The surface covered by the binder runs along the edge of a beta sheet and across its face, reaching the helices and loops on either side. It belongs to a GIY-YIG domain-containing protein from Bacteroidota and mixes hydrophobic, polar and charged side chains. The binder is a 76-residue minibinder that meets it with two helices and a strand.

Target sequence: MLPKITFEIVTLKWQSLKYTEVGDACGVYQVYGTSPLYGIDTLLYIGRSINPKARLKDHFEFTEGALGRQPNKSCRFAEVAGELIEIVEATLIAMYKPSFNIAGLNNVEYKAKERAIYIQNHGERGMLNYENTNYYFLKPELQGKI

Starting binder: MASFSMNRPRVSRRFLERIIQFLERLLERAERQGQDQIVEAIEQILAALQELLENHPDDDDDDAGFSRIRIEVELD

Folding the sequences together gives this model.
């Protein structure tokens, strides 16, 4: 039964910044670096944070961790409202499956959000496509319930 | 009936047209799959976005930062 459907349309403006220059606003981020499997300037990790400056500092400076020890890291950041960071992050991770998100998450469930989302990536978006979606309307749990 | 809300600066006309094109592709897939209620939902969303496009004051708007449009559809 689908009594009410919510469709979110979100535009993100990506900035390529030094991780020390990322501000205090909630948002999503991308971490690039040298991958042992895919070479230089590879998308390694997508994350979300209500404090992205602190979170990116951890990613870049904790060099004993898997992500932190990758050389030649850089990041991109996009502000997005706090109530949307989870669905935006989940949608991007599902599409791009960065190796450092997937490799460490065998026992962690990435829950699909209950609503449809369409993301436009503007600015310095890196390897992201112009458009991303969670394909909510095509999910099997919606089909056949009507 | 679709209803919508918008926060932050509005997206440009060009970006609205891209969203409409994306939804038209989804509509075609839903029609091929025989998903009548999903087709109805997408049609209502498209109608709302096309009305927004028709009332859009600018041809191109390079709006900076985050923008959000939320559309809610109720199915019978």

Every structure and outcome here comes from a computer model, so the effects are plausible predictions, not measurements. Target residues are always marked as such, and all others are the binder's. Each round mutates the current lead, initially the starting binder, and is compared with it.

Round 1. Would I45S+D63P+L75V count as an affinity-maturing change?

Result: No, predicted affinity erodes sharply, and the starting binder stays. I45, on the second helix, originally packs against target F7 and F137. Loop residue D63 has no stable partner, and L75 makes a backbone hydrogen bond with target P3. The variant cannot be placed reliably, so its contacts are unknown. A small, polar serine plausibly suits that aromatic patch poorly, but it is not tested alone.

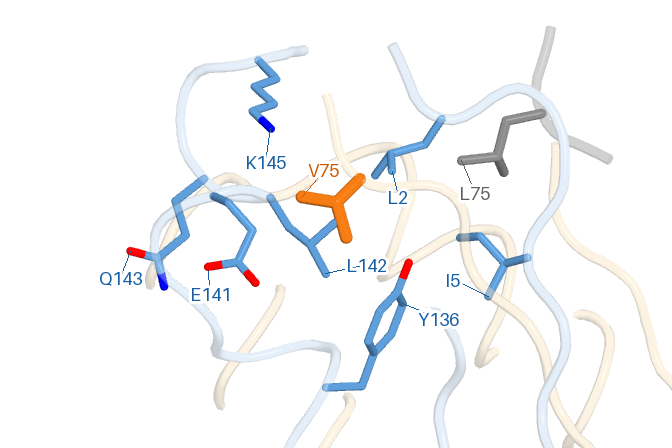
L75V, with the variant overlaid on the earlier pose near target L2, I5 and L142; in close-ups, old side chains are gray, new ones orange and target residues blue. These views use one predicted model apiece and draw its polar contacts as dashes; the description keeps to bonds found in a majority of the models.

Round 2. For binding, is L23F+L26S+R68H an improvement or a regression?

Result: Neither; it is predicted to perform on par, and the lead stands. On the first helix, F23 keeps leucine's contact with target F7 and also reaches target I9 and F137, while S26 lets go of target L138. On the strand, H68 trades arginine's salt bridges to target E8 and E83 for a hydrogen bond to target E8. The added packing may offset the losses.

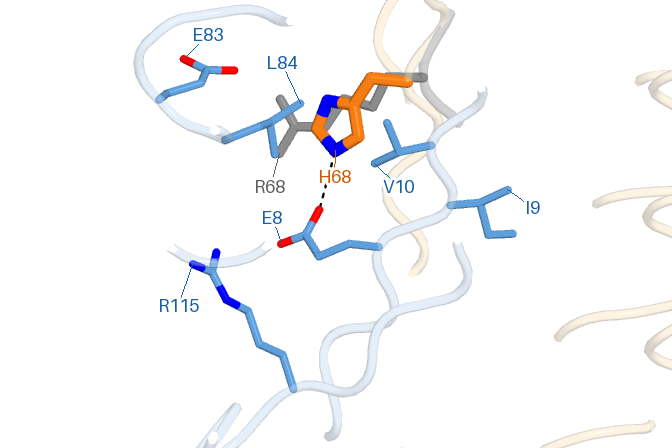
R68H beside target E8, E83 and L84.

Round 3. Is R8Q+R25W+R29S worth synthesizing for tighter binding?

Result: Probably not; modelled binding looks unchanged, so nothing is kept. Loop position 8 has no lasting target contact either way. On the first helix, W25 exchanges a salt bridge with target E131 for packing on target Y135 and L138, while the shorter S29 only grazes target L138. Aromatic packing may compensate for the lost charge pair.

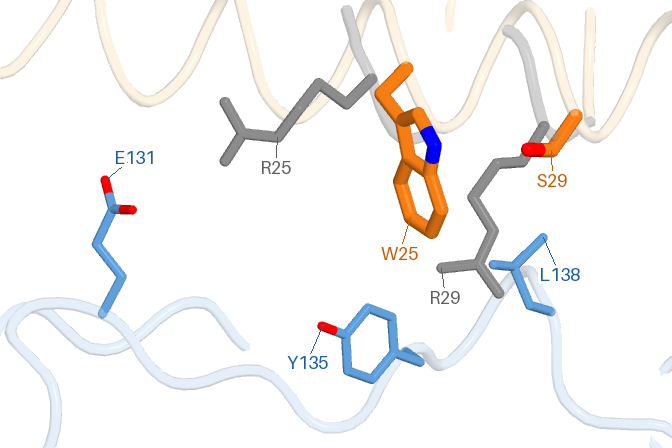
R25W and R29S near target E131, Y135 and L138.

Round 4. Any binding penalty from I19A+Q35L+L75V?

Result: None; the model predicts a bonus, and this becomes the current lead. A19, on the first helix, still touches target I9 but no longer target Y118. Loop residue L35 packs on target Q143 as glutamine did, and V75 adds packing to its backbone bond with target P3. F22 also reaches target I9, and F15 target V10. A smaller residue at 19 may let the helix settle differently, though the gain belongs to the whole set.

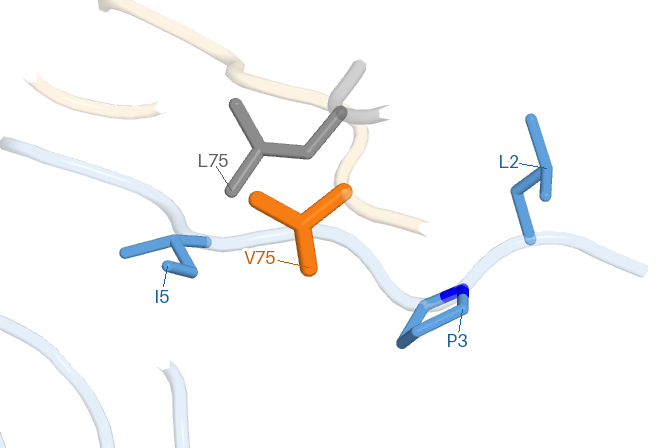
L75V beside target L2, P3 and I5.

Round 5. Does L23F+G34N+R68M mature affinity?

Result: No, computed affinity falls, and the lead is unchanged. F23 adds target F7 to its contact with target I9, and loop position 34 remains without a partner. M68 preserves packing on target V10 and L84 but gives up the salt bridges to target E8 and E83. Methionine offers much of arginine's reach without its charge, a likely drawback beside these glutamates.

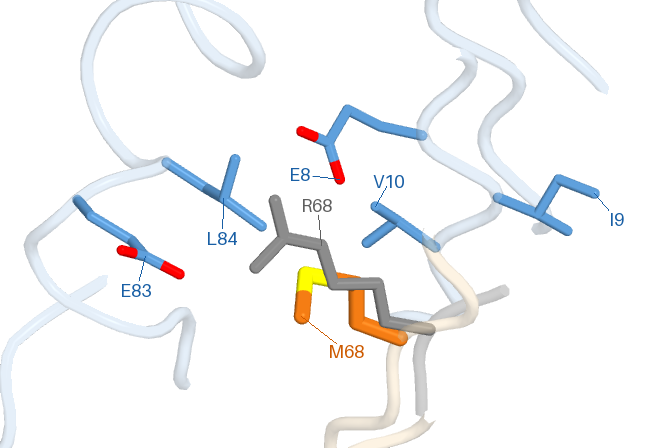
R68M near target E8, V10, E83 and L84.

Round 6. Does A19L+L35H+R68V improve on the current lead or regress?

Result: It is a large predicted regression and is discarded. L19 regains target Y118, while F22 loses target I9. H35 leaves target Q143 and merely brushes target F137. V68 retains only target L84, being short and unable to form salt bridges. The missing charge again looks costly, although the other mutations may share the blame.

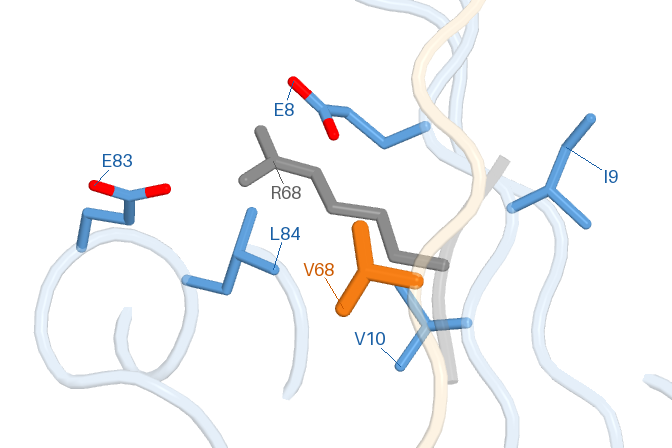
R68V near target E8, E83 and L84.

Round 7. If the goal is tighter binding, is R18K+A19S+D63E worth making?

Result: Probably not; expected binding is about the same, and the lead holds. On the first helix, K18 keeps target Y130 but loses target Q120, and S19 touches target I9 as alanine does. E63 retains the backbone hydrogen bond to target K13 and adds packing on target T11. Each swap roughly preserves charge or size, which may explain the even outcome.

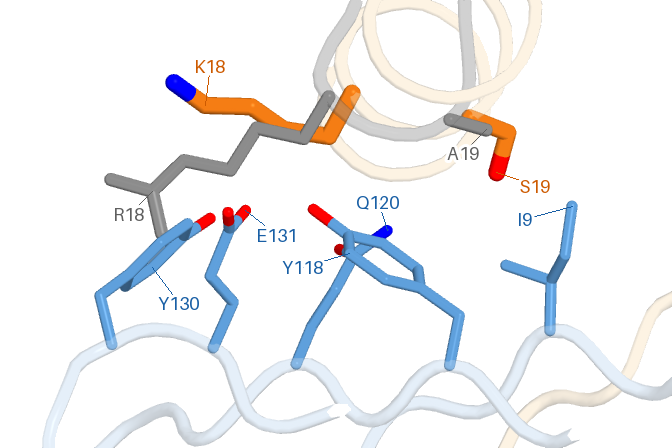
R18K and A19S near target I9, Q120 and Y130.

Round 8. Is there a binding penalty for L26R+S67Q+I71T?

Result: Yes, a heavy one in the model, so the lead remains. L26 lies against target F7, F137 and L138, whereas R26 leaves them for target Y135. On the strand, Q67 keeps its backbone pairing with target T11 but loses a further hydrogen bond to it. T71 also stays paired, yet stops packing on target F7. Polar replacements around this hydrophobic patch probably cost more than backbone pairing can make up.

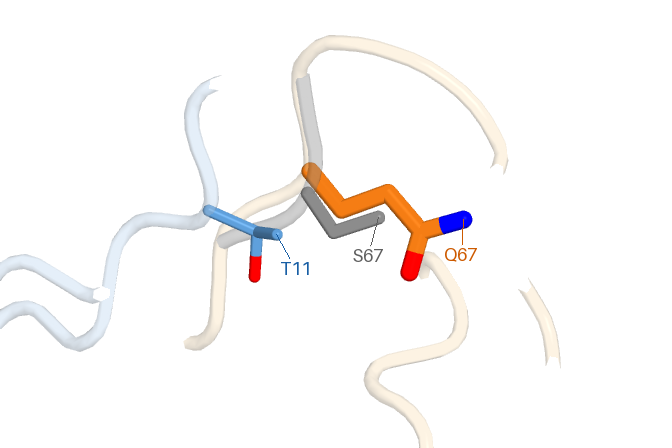
S67Q beside target T11.

Round 9. Would F15D+S67A+V73A be considered affinity-maturing?

Result: Yes, predicted affinity rises, giving a new current lead. F15, on the first helix, packs on target I9, V10, T11 and Q120. D15 gives up target I9 and V10 but hydrogen-bonds to target H122 and Y130 and makes a backbone hydrogen bond with target Q120. A67 and A73 maintain strand pairing with target T11 and I5, respectively. Aspartate seems well matched to these polar neighbors, though the alanines may contribute too.

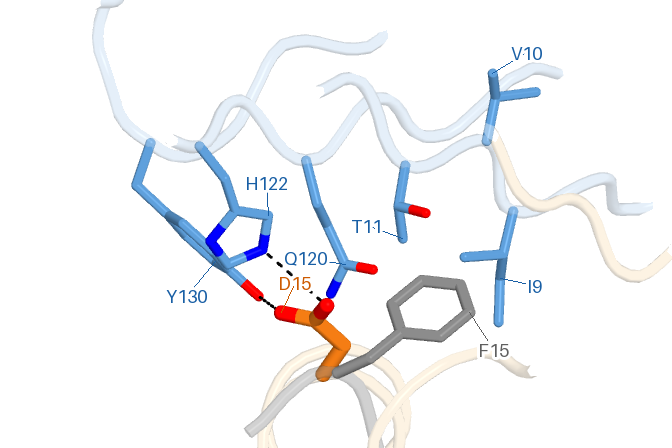
F15D among target T11, Q120, H122 and Y130.

Round 10. In terms of binding, is R68L+D76E a step forward or back?

Result: A long step back, by prediction, and it is dropped. The terminal D76 hardly touches target L2, and E76 has no stable contact. L68 packs on target E8 and L84 but cannot form salt bridges with target E8 and E83. Since position 76 does so little at the interface, losing arginine is the likelier cause.

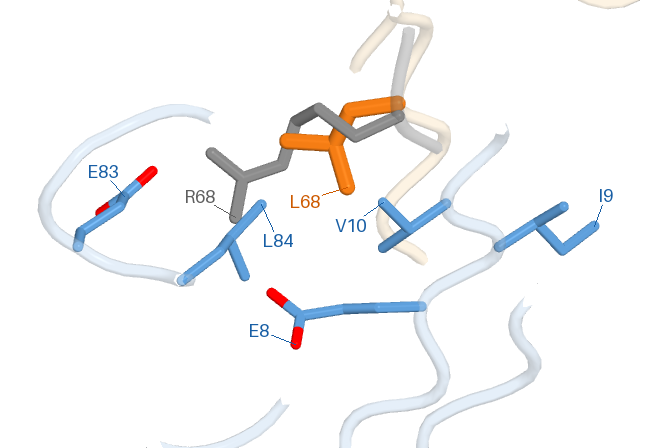
R68L near target E8, E83 and L84.

Round 11. Would D15S+R29F+L35M be worth synthesizing to tighten binding?

Result: Probably not; computed binding is level, and the lead stays. S15 hydrogen-bonds to target Q120 and H122 but loses target Y130. F29 packs on target L138, where arginine has no steady partner in this lead, and M35 touches target Q143 in place of L142. Position 15 may need a small hydrogen-bonding group more than a negative charge, unless the new packing masks a loss.

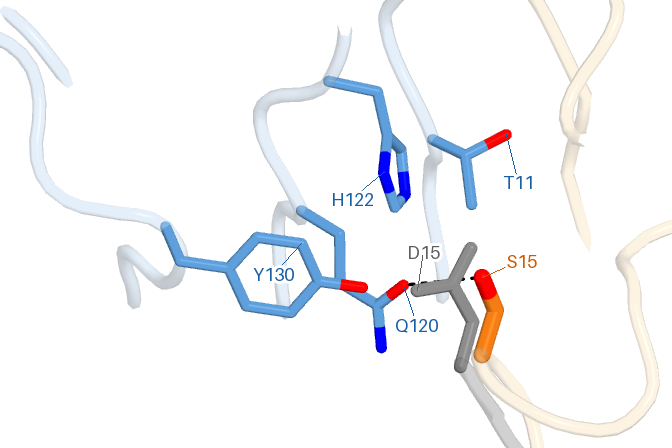
D15S near target Q120, H122 and Y130.

Round 12. Any cost to binding from D63P+R70W?

Result: None is predicted, and no bonus either, so the lead is retained. D63 only skims target K13, while P63 makes a backbone hydrogen bond with it and packs on target H122. On the strand, W70 covers target T6 and E8 as arginine does, and removes a like charge near target R115. The contacts do not explain why no gain follows. With D63P tolerated here and L75V in the lead, I45S becomes the main suspect for round 1.

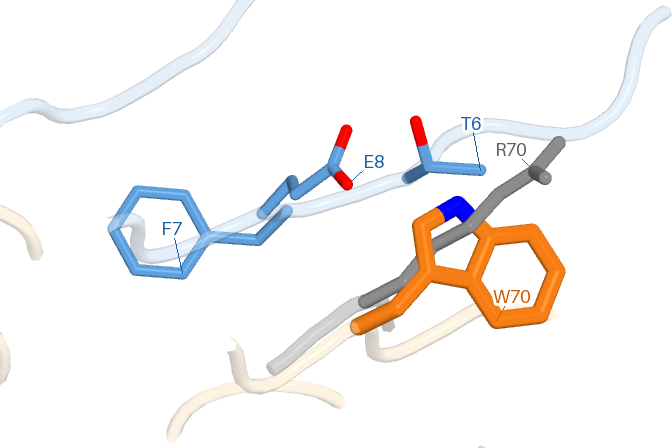
R70W beside target T6, F7 and E8.

Round 13. Is L49S+A67R+R68N an affinity-maturing change?

Result: No, modelled affinity erodes, and the variant is set aside. S49, on the second helix, loses leucine's packing on target I9. R67 loses the strand pairing with target T11, and N68 forfeits the salt bridges to target E8 and E83. Neighboring F66 slips off target V10 and V80, suggesting that this end of the strand loosens.

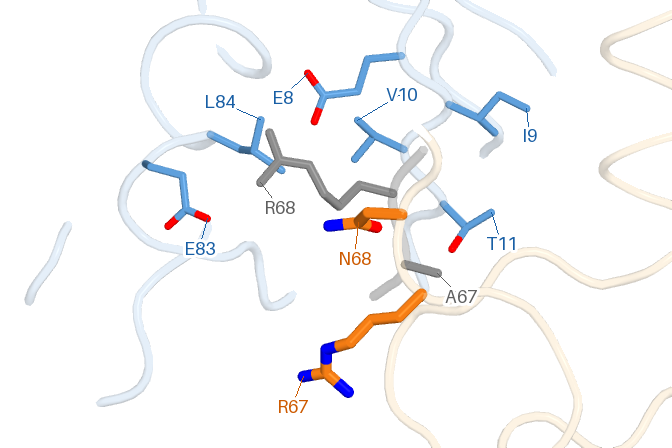
A67R and R68N near target E8, T11, E83 and L84.

Round 14. Is Q33R+E72D an improvement or a regression for binding?

Result: A predicted improvement, and it becomes the current lead. On the first helix, R33 gives up glutamine's packing on target L142 and only brushes target L138. On the strand, E72 makes little contact, whereas D72 forms a salt bridge with target K4 and a hydrogen bond with target T6. The shorter acid probably positions its charge better. L26 and I38 also gain target F137, so the credit cannot be assigned with certainty.

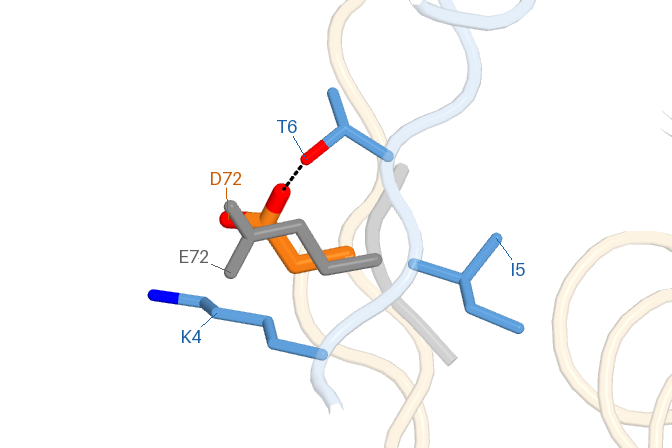
E72D beside target K4, I5 and T6.

Round 15. Is V11M+I42L worth making for a tighter binder?

Result: No, the model expects weaker binding, and the lead stands. Loop residue M11 adds target I9 to valine's contact with target T11. L42, on the second helix, packs on target F137 just as isoleucine does. However, L26 loses target F137 and I69 loses target I9. The reshaped side chains may be displacing their neighbors.

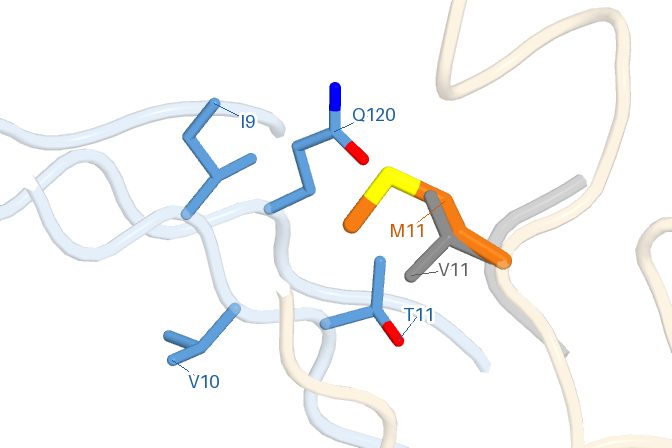
V11M near target I9, T11 and Q120.

Round 16. Does F22L+R70K carry a binding penalty?

Result: Yes, a large predicted penalty, so neither mutation is kept. F22, on the first helix, packs on target F7, Y118 and T133. L22 keeps target Y118 but otherwise shifts to target I9 and Q120, while A19 loses target Y118 and L49 loses target I9. K70 preserves packing on target T6 and E8, which points to the missing aromatic ring as the likelier cause.

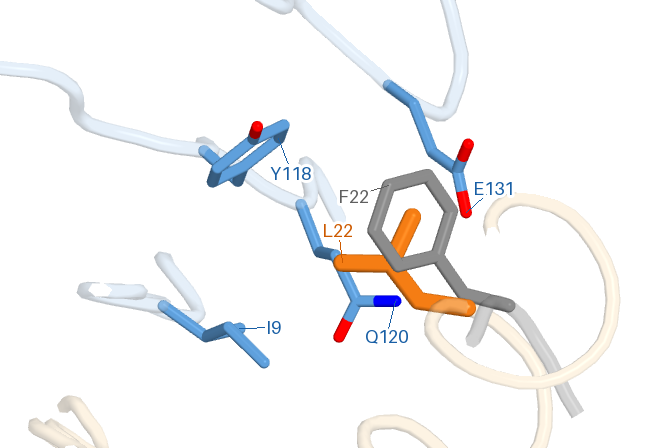
F22L, with the old binder overlaid on the new pose, near target I9, Y118 and Q120.

Round 17. Would V11M+R68H mature affinity?

Result: No, predicted affinity drops, and the lead is unchanged. M11 moves from target T11 to I9, and D15 also loses its packing on target T11. H68 again offers a hydrogen bond to target E8 in place of salt bridges. Histidine was tolerated in round 2, while both V11M variants fare worse, so methionine may account for much of this decline.

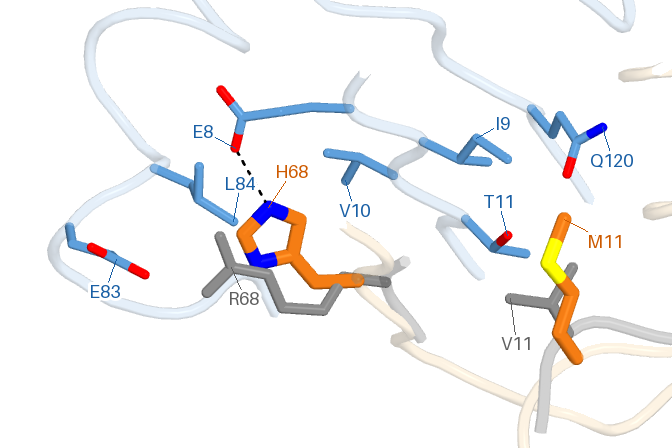
V11M and R68H near target E8, I9, T11 and E83.

The best design overall comes from round 14 and carries F15D+I19A+Q33R+Q35L+S67A+E72D+V73A+L75V. It is predicted to bind far better than the starting binder, with a confidently modelled interface.

Final binder: MASFSMNRPRVSRRDLERAIQFLERLLERAERRGLDQIVEAIEQILAALQELLENHPDDDDDDAGFARIRIDAEVD

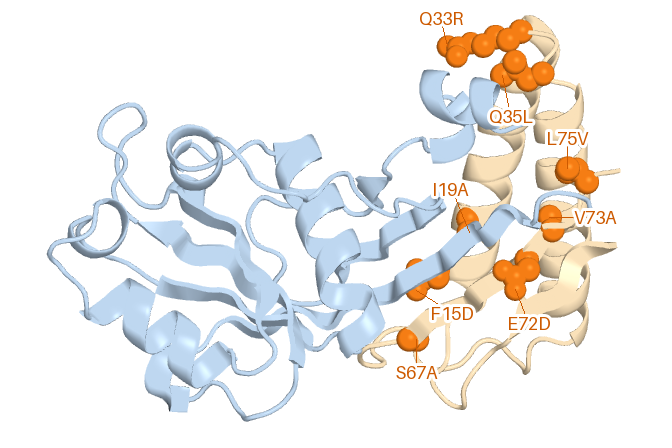
The whole final complex, with the target pale blue, the binder pale orange and side chains that differ from the start as orange spheres.

For this target, the predictions favor a strand whose positions 67, 69, 71 and 73 pair with target T11, I9, F7 and I5; alanine suffices at 67 and 73. Along it, they favor arginine at 68 for target E8 and E83, and aspartate at 72 for target K4 and T6. Just before the strand, F66 rests on target V10, V80 and L84.

On the helices, they favor an aromatic residue at 22 and hydrophobic side chains at 26, 38, 42, 45 and 49, covering target F7, I9, Y118 and F137. A small residue suits 19, and a small hydrogen-bonding one suits 15, beside target Q120 and H122. Positions 25, 29, 63 and 70 appear more forgiving.

The predictions argue against removing arginine at 68, shrinking F22, or placing methionine at 11, long side chains at 67, arginine at 26, or polar residues at 45, 49 and 71. Because mutations always come in groups here, each of these preferences remains an inference.